# Side-chain replacements in a minibinder against L-2,4-diaminobutyric acid acetyltransferase

The starting design was a 67-residue minibinder that laid a short strand and two helices against bacterial L-2,4-diaminobutyric acid acetyltransferase. No binder here was made or assayed; all structures and binding effects are predictions.

Target sequence: MLDLNSAYSYLLLTKYYCDTCVVAEADGKIVGFVSAFQPPRQAEVIFVWQVAVDEEFRRRRLGLNMLKHLLAREICSNCRYLELTVNPSNHAAFNLYYQLAHDLKTSCVEEECFPSRLFPGEKHEEEVMLRIGPLI

Starting binder: SDRRFRPARGGPHGGLTIREYISLFELAFKVAVDERKKDGASEEEVARREAALRAQKEKNKATFRAL

The binder's strand paired with target Val23 and Glu25, setting binder Phe5 against the target helix bearing Leu62 and Met66. Its first helix crossed target Tyr10 and the strand from Ile30 to Phe33, while the second lay along target Leu4 to Leu11.

## A28L

Binder Ala28, in the first helix, only grazed target Leu4 and Tyr10. Carrying A28L, the binder was predicted to bind far better than the start, and it became the current lead. Leucine packed against target Leu2, Leu4 and Tyr10, probably filling a hydrophobic space that a methyl group had left open.

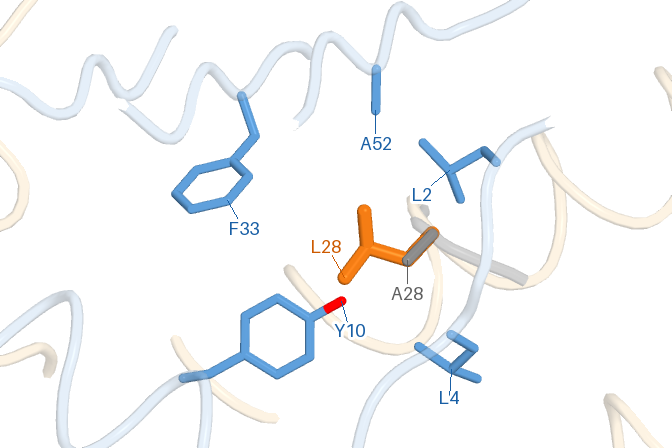
A28L with target Leu2, Leu4 and Tyr10, showing the old side chain in gray, the new in orange and target residues in blue. The close-ups each come from a single predicted structure, whose polar contacts are dashed; the text follows the consensus of the predictions, so the two can differ.

## R3V and R36L

Binder Arg3, just before the strand, touched target Phe57 and Leu62 near the like-charged Arg60. Binder Arg36, in the first helix, contacted target Met1, Leu2 and Asp3. Taken together, the replacements appeared to favor modelled binding, and both were carried forward. Val3 rested on target Ala24 and Phe57, while Leu36 gave up a hydrogen bond and a salt bridge. Relief of repulsion at position 3 may have helped, but neither replacement was tried alone.

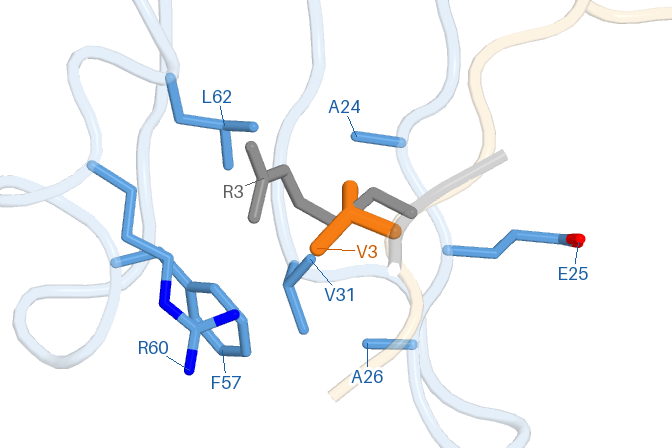
R3V with target Ala24, Phe57, Arg60 and Leu62.

## R4H and N60Y

Binder strand residue Arg4 held target Glu25 by backbone pairing and a salt bridge; Asn60, in the second helix, hydrogen-bonded to the backbone of target Asn5 and Ala7. For this variant, predicted binding was worse than for the current lead. The hydrogen bonds survived, but His4 lacked the salt bridge and binder Thr63 left target Ala7. Either the lost charge or tyrosine's bulk could have been responsible.

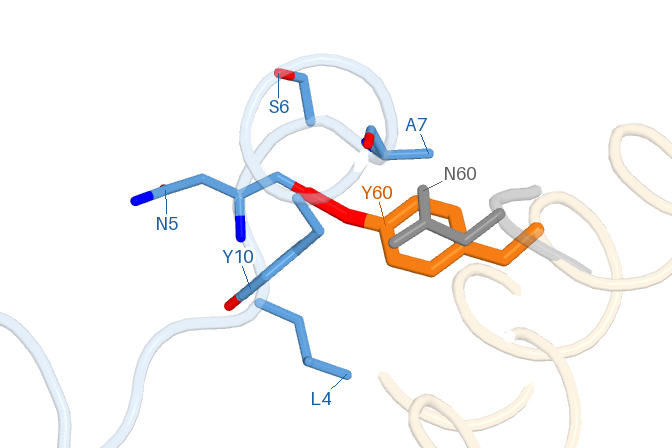
N60Y with target Asn5, Ser6 and Ala7.

## D39S

Binder Asp39, in the first helix, lay against target Met1. With D39S, computed binding stayed put, and the current lead was retained. Serine scarcely reached that methionine, suggesting the contact was worth little.

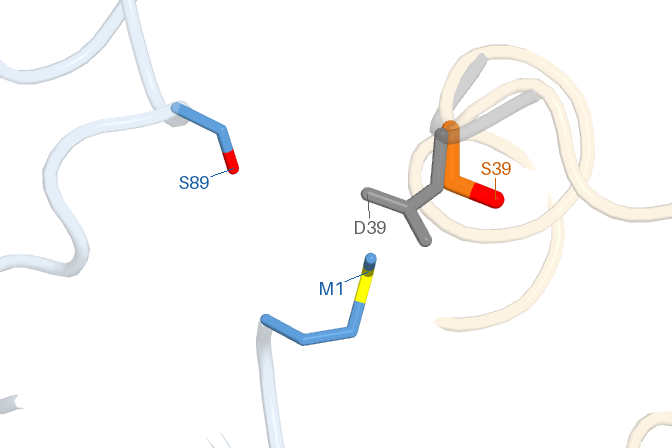
D39S with target Met1 and Ser89.

## S1N and V3D

At the binder's N-terminus, the Ser1 backbone hydrogen-bonded to target Arg60, and Val3 touched target Ala24 and Phe57. Carrying both replacements, the binder was impaired in predicted binding relative to the current lead. Neither new residue held a lasting contact. Aspartate probably suited this nonpolar patch poorly, though S1N may have contributed.

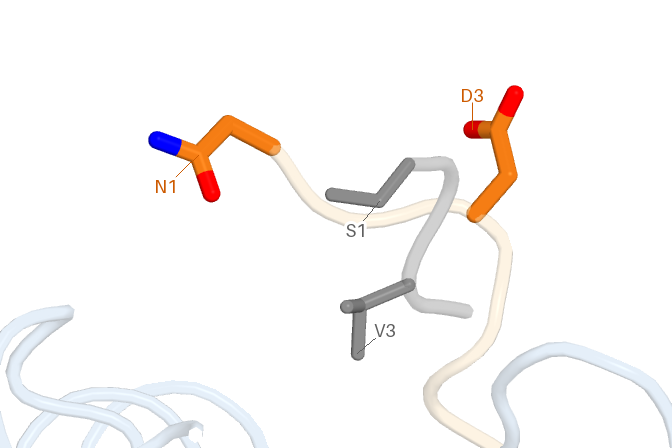
V3D and S1N, with the old binder superimposed on the new pose.

## N60S

Binder Asn60 packed against target Ser6 and Ala7 besides hydrogen-bonding to the nearby backbone. Taken on its own, N60S appeared binding-neutral in the model and was not kept. Serine retained only the packing on target Ala7. New contacts from binder Phe25 and Leu53 to target Leu4 may have offset the lost bonds.

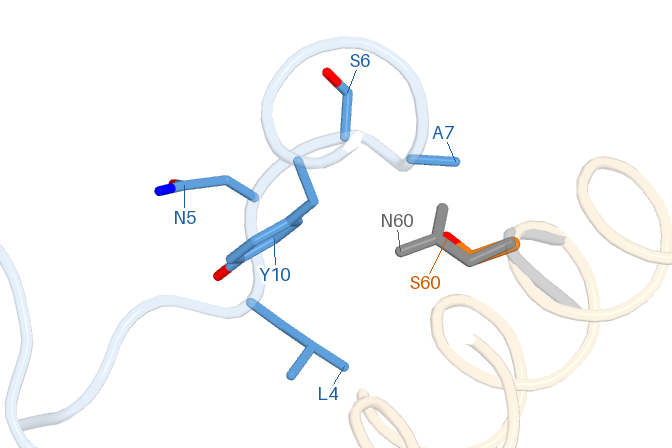
N60S with target Leu4, Asn5, Ser6 and Ala7.

## F5I and K57R

Binder Phe5 sat among target Val22, Ala24, Leu62, Asn65, Met66 and His69; Lys57, in the second helix, brushed target Leu4. For this variant, the interface was predicted to bind no differently, so the current lead stood. Ile5 lost the target strand contacts but kept the helical ones, which apparently sufficed. Arg57 remained peripheral.

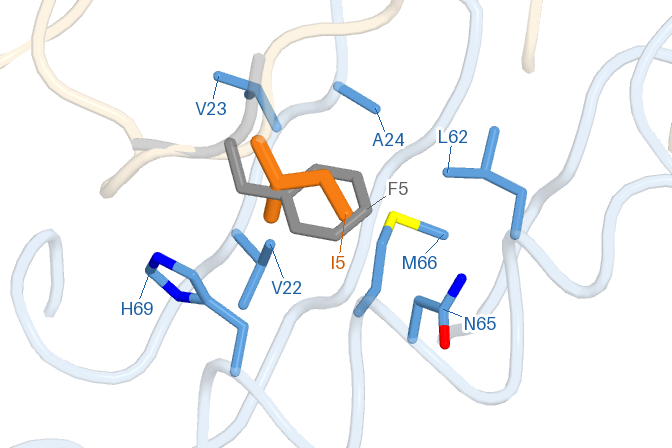
F5I with target Val22, Ala24, Leu62, Met66 and His69.

## F29W and L53V

Binder Phe29 and Leu53, in the first and second helices respectively, each skimmed target Leu4. With this pair, predicted binding went down from the current lead. Trp29 gained no packing, and Val53 fell out of contact. Farther away, binder Arg4 lost its salt bridge to target Glu25, but the local contacts did not explain the decline.

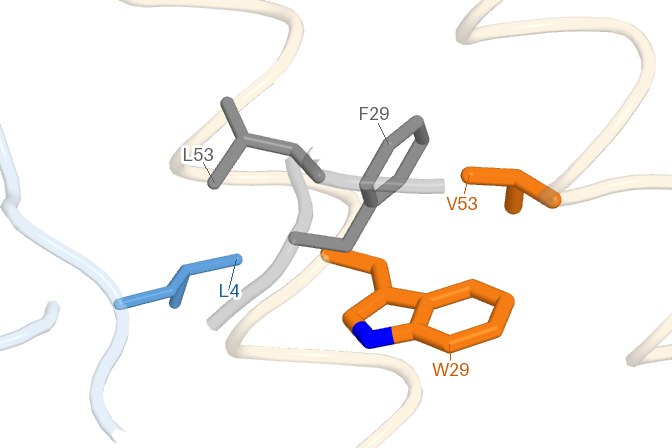
F29W and L53V with target Leu4.

## F5I and L24K

Binder Phe5 bridged the target's strand and helix, while Leu24, in the first helix, rested on target Ile30 and Phe33. Carrying both replacements, the binder was predicted to bind far worse than the current lead. Lys24 lay against target Tyr10 and Phe33, and binder backbone bonds to target Cys18 and Arg73 disappeared. Since F5I had been tolerated alongside K57R, a charge in this hydrophobic site was the likelier cause.

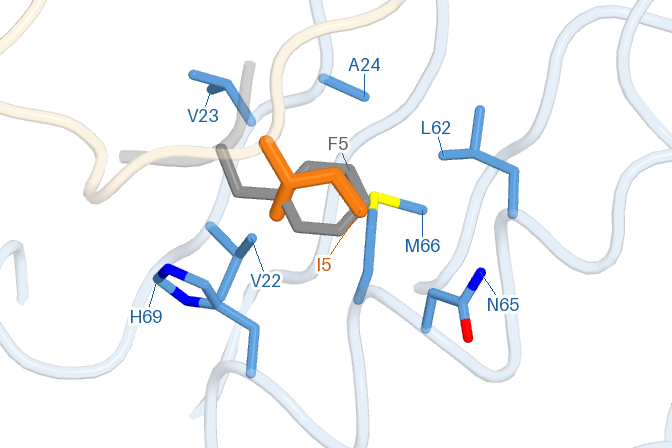
F5I with target Leu62, Asn65, Met66 and His69.

## A8G and L36M

Binder loop residue Ala8 touched target Thr14 and paired with the backbone of target Cys18; binder Leu36 hardly met target Met1. Taken together, the replacements appeared to disfavor modelled binding and were dropped. Gly8 kept the backbone bond but lost the packing, while Met36 stayed marginal. Removing the methyl group may also have loosened the loop.

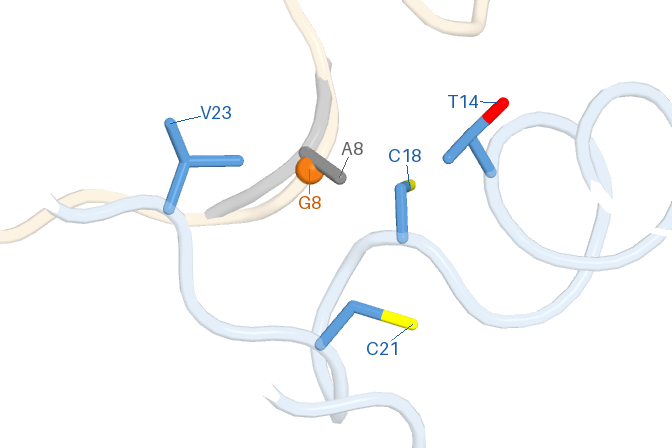
A8G with target Thr14, Cys18 and Cys21.

## R49Y and F64W

In the binder's second helix, Arg49 grazed target Met1, and Phe64 covered target Ala7 and Leu11. For this variant, the computed interface bound worse than the current lead's. Trp64 found no stable contact, and Tyr49 only brushed target Leu4. The indole may have been too large, although its effect was not isolated.

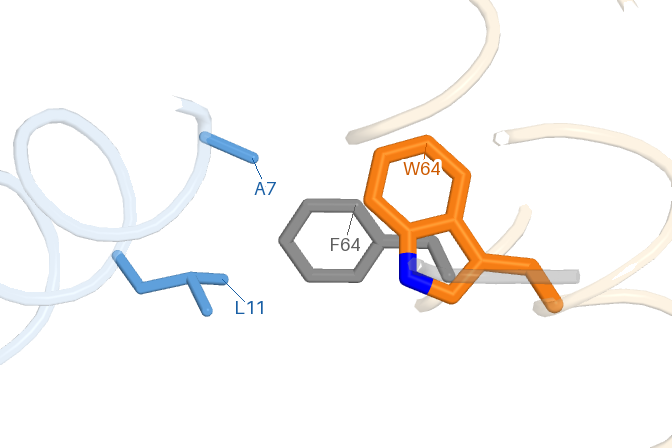
F64W with target Ala7 and Leu11.

## D39S and F64V

Binder Asp39 touched target Met1, and binder Phe64 lay on target Ala7 and Leu11. With this pair, predicted binding went up, and the variant became the current lead. Ser39 lost its contact and Val64 touched only lightly, but binder Ala8, Gly15 and Arg49 gained contacts with target Cys21, Thr14 and Met1, respectively. D39S alone had been neutral, pointing to F64V; the smaller side chain perhaps let the binder settle better elsewhere.

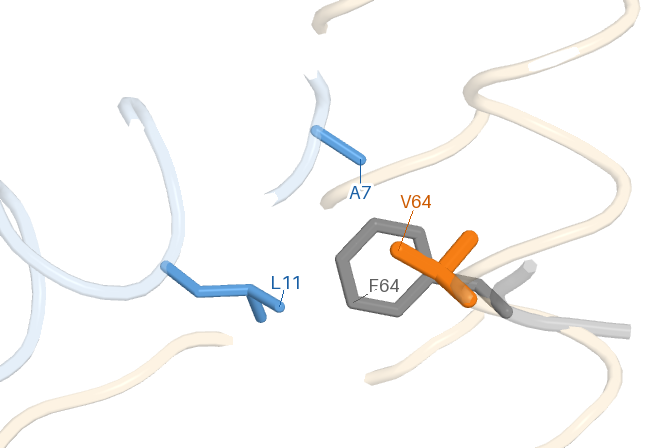
F64V with target Ala7 and Leu11.

## R6K and A8T

Binder strand residue Arg6 bonded through its backbone to target Val23 and Arg73 and formed a salt bridge with target Glu25. Binder Ala8 contacted target Thr14, Cys18 and Cys21. Carrying both replacements, the binder was unchanged in predicted binding, and neither was kept. Lys6 lost the salt bridge, while Thr8 added a possibly compensating hydrogen bond to the backbone of target Thr14.

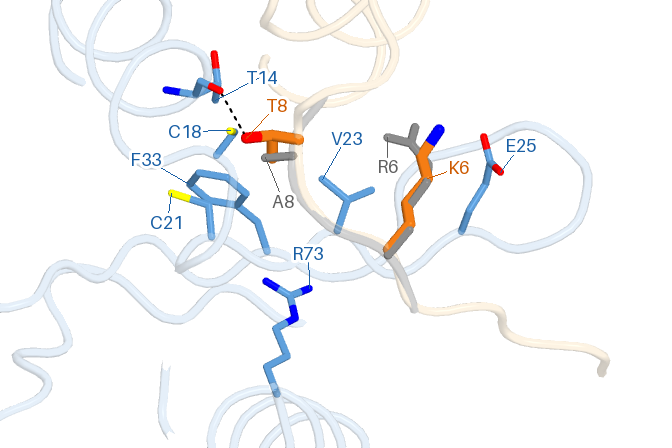
R6K and A8T with target Thr14, Cys21, Val23 and Glu25.

## A8R and R9K

In the binder's loop, Ala8 nestled between target Thr14 and Cys21, and Arg9 touched target Cys18 and formed a salt bridge with target Asp19. Taken together, the replacements appeared to disfavor computed binding relative to the current lead. Arg8 lost the backbone bond to target Cys18, and Lys9 held no steady contact. Arginine at position 8 may have been too bulky, displacing the loop.

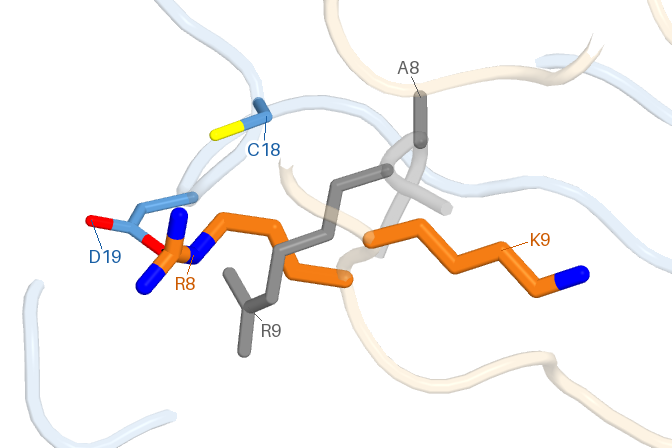
A8R and R9K with target Cys18 and Asp19, the old binder superimposed on the new pose.

## L28G and Q56M

Binder Leu28 packed against target Leu4 and Tyr10, and Gln56, in the second helix, also met target Leu4. For this variant, predicted binding was far worse than for the current lead. Gly28 scarcely reached the tyrosine, and Met56 made no lasting contact. Given the A28L result, emptying that site probably dominated, and glycine may also have destabilized the helix.

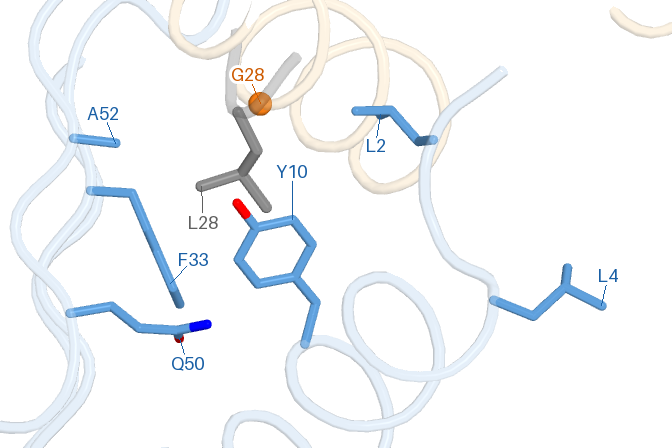
L28G with target Leu2, Leu4 and Tyr10.

## L27F and R48F

Binder Leu27, in the first helix, lay across target Ile30 to Gly32, Ala52 and Asp54; Arg48, in the second, formed a salt bridge with target Glu122. With this pair, modelled binding stayed level, and the current lead remained. Phe27 additionally reached target Phe33 and Val53, while Phe48 lost contact. The effects may have cancelled, or both may have been small.

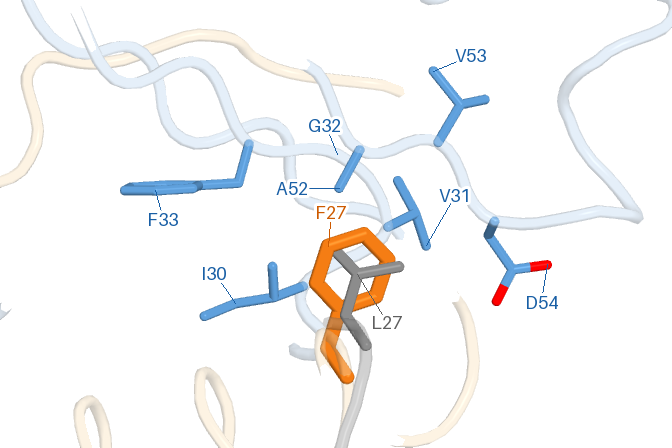
L27F with target Ile30, Phe33, Ala52 and Val53.

## F5I and L27F

Binder Phe5 touched target Ala24 and the helix around Met66, while binder Leu27 covered the target strands at Gly32 and Ala52. Carrying both replacements, the binder was predicted to bind about as well as the current lead, which was retained. Ile5 lost target Ala24 but gained a backbone hydrogen bond to target His69, and Phe27 added target Val53. Both sites seemed to accept either hydrophobic shape.

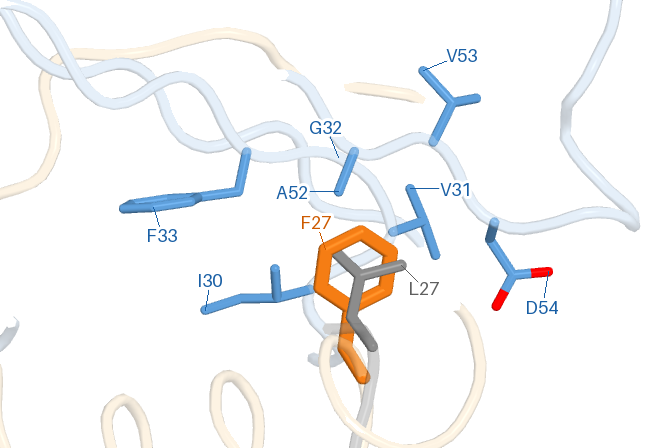
L27F with target Gly32, Ala52, Val53 and Asp54.

## R3V, A28L, R36L, D39S and F64V combined

The best design overall carried these five replacements. It was predicted to bind far better than the start, with a confidently modelled interface.

Final binder: SDVRFRPARGGPHGGLTIREYISLFELLFKVAVDELKKSGASEEEVARREAALRAQKEKNKATVRAL

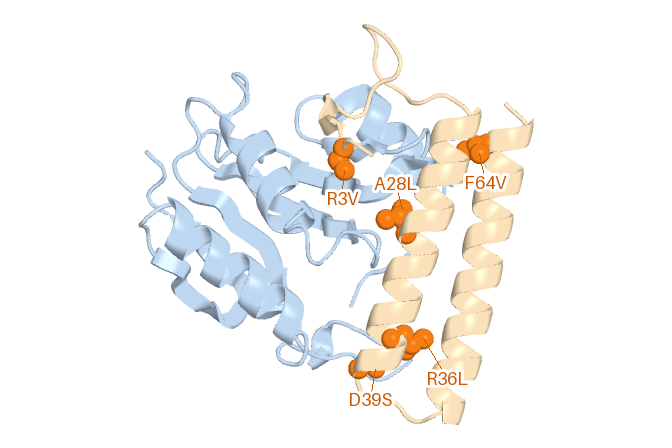
The final complex, with the target pale blue, the binder pale orange and side chains differing from the start as orange spheres.

## What this target wants from a binder

The predictions most clearly favored leucine at binder position 28, against target Leu4 and Tyr10. They also favored keeping binder position 24 hydrophobic beside target Phe33. Variants with glycine at 28 or lysine at 24 suffered the largest losses.

The favored designs paired their strand with target Val23 and Glu25. On the binder, they had uncharged valine at 3, alanine or threonine at 8, and arginine at 9 facing target Asp19. Phenylalanine or isoleucine served at 5, and leucine or phenylalanine at 27.

Mostly on evidence from paired replacements, the predictions argued against charge at binder position 3, glycine or arginine at 8, and tryptophan at 64, where valine was preferred. Added bulk clearly helped predicted binding only where it filled the underpacked hydrophobic site at 28.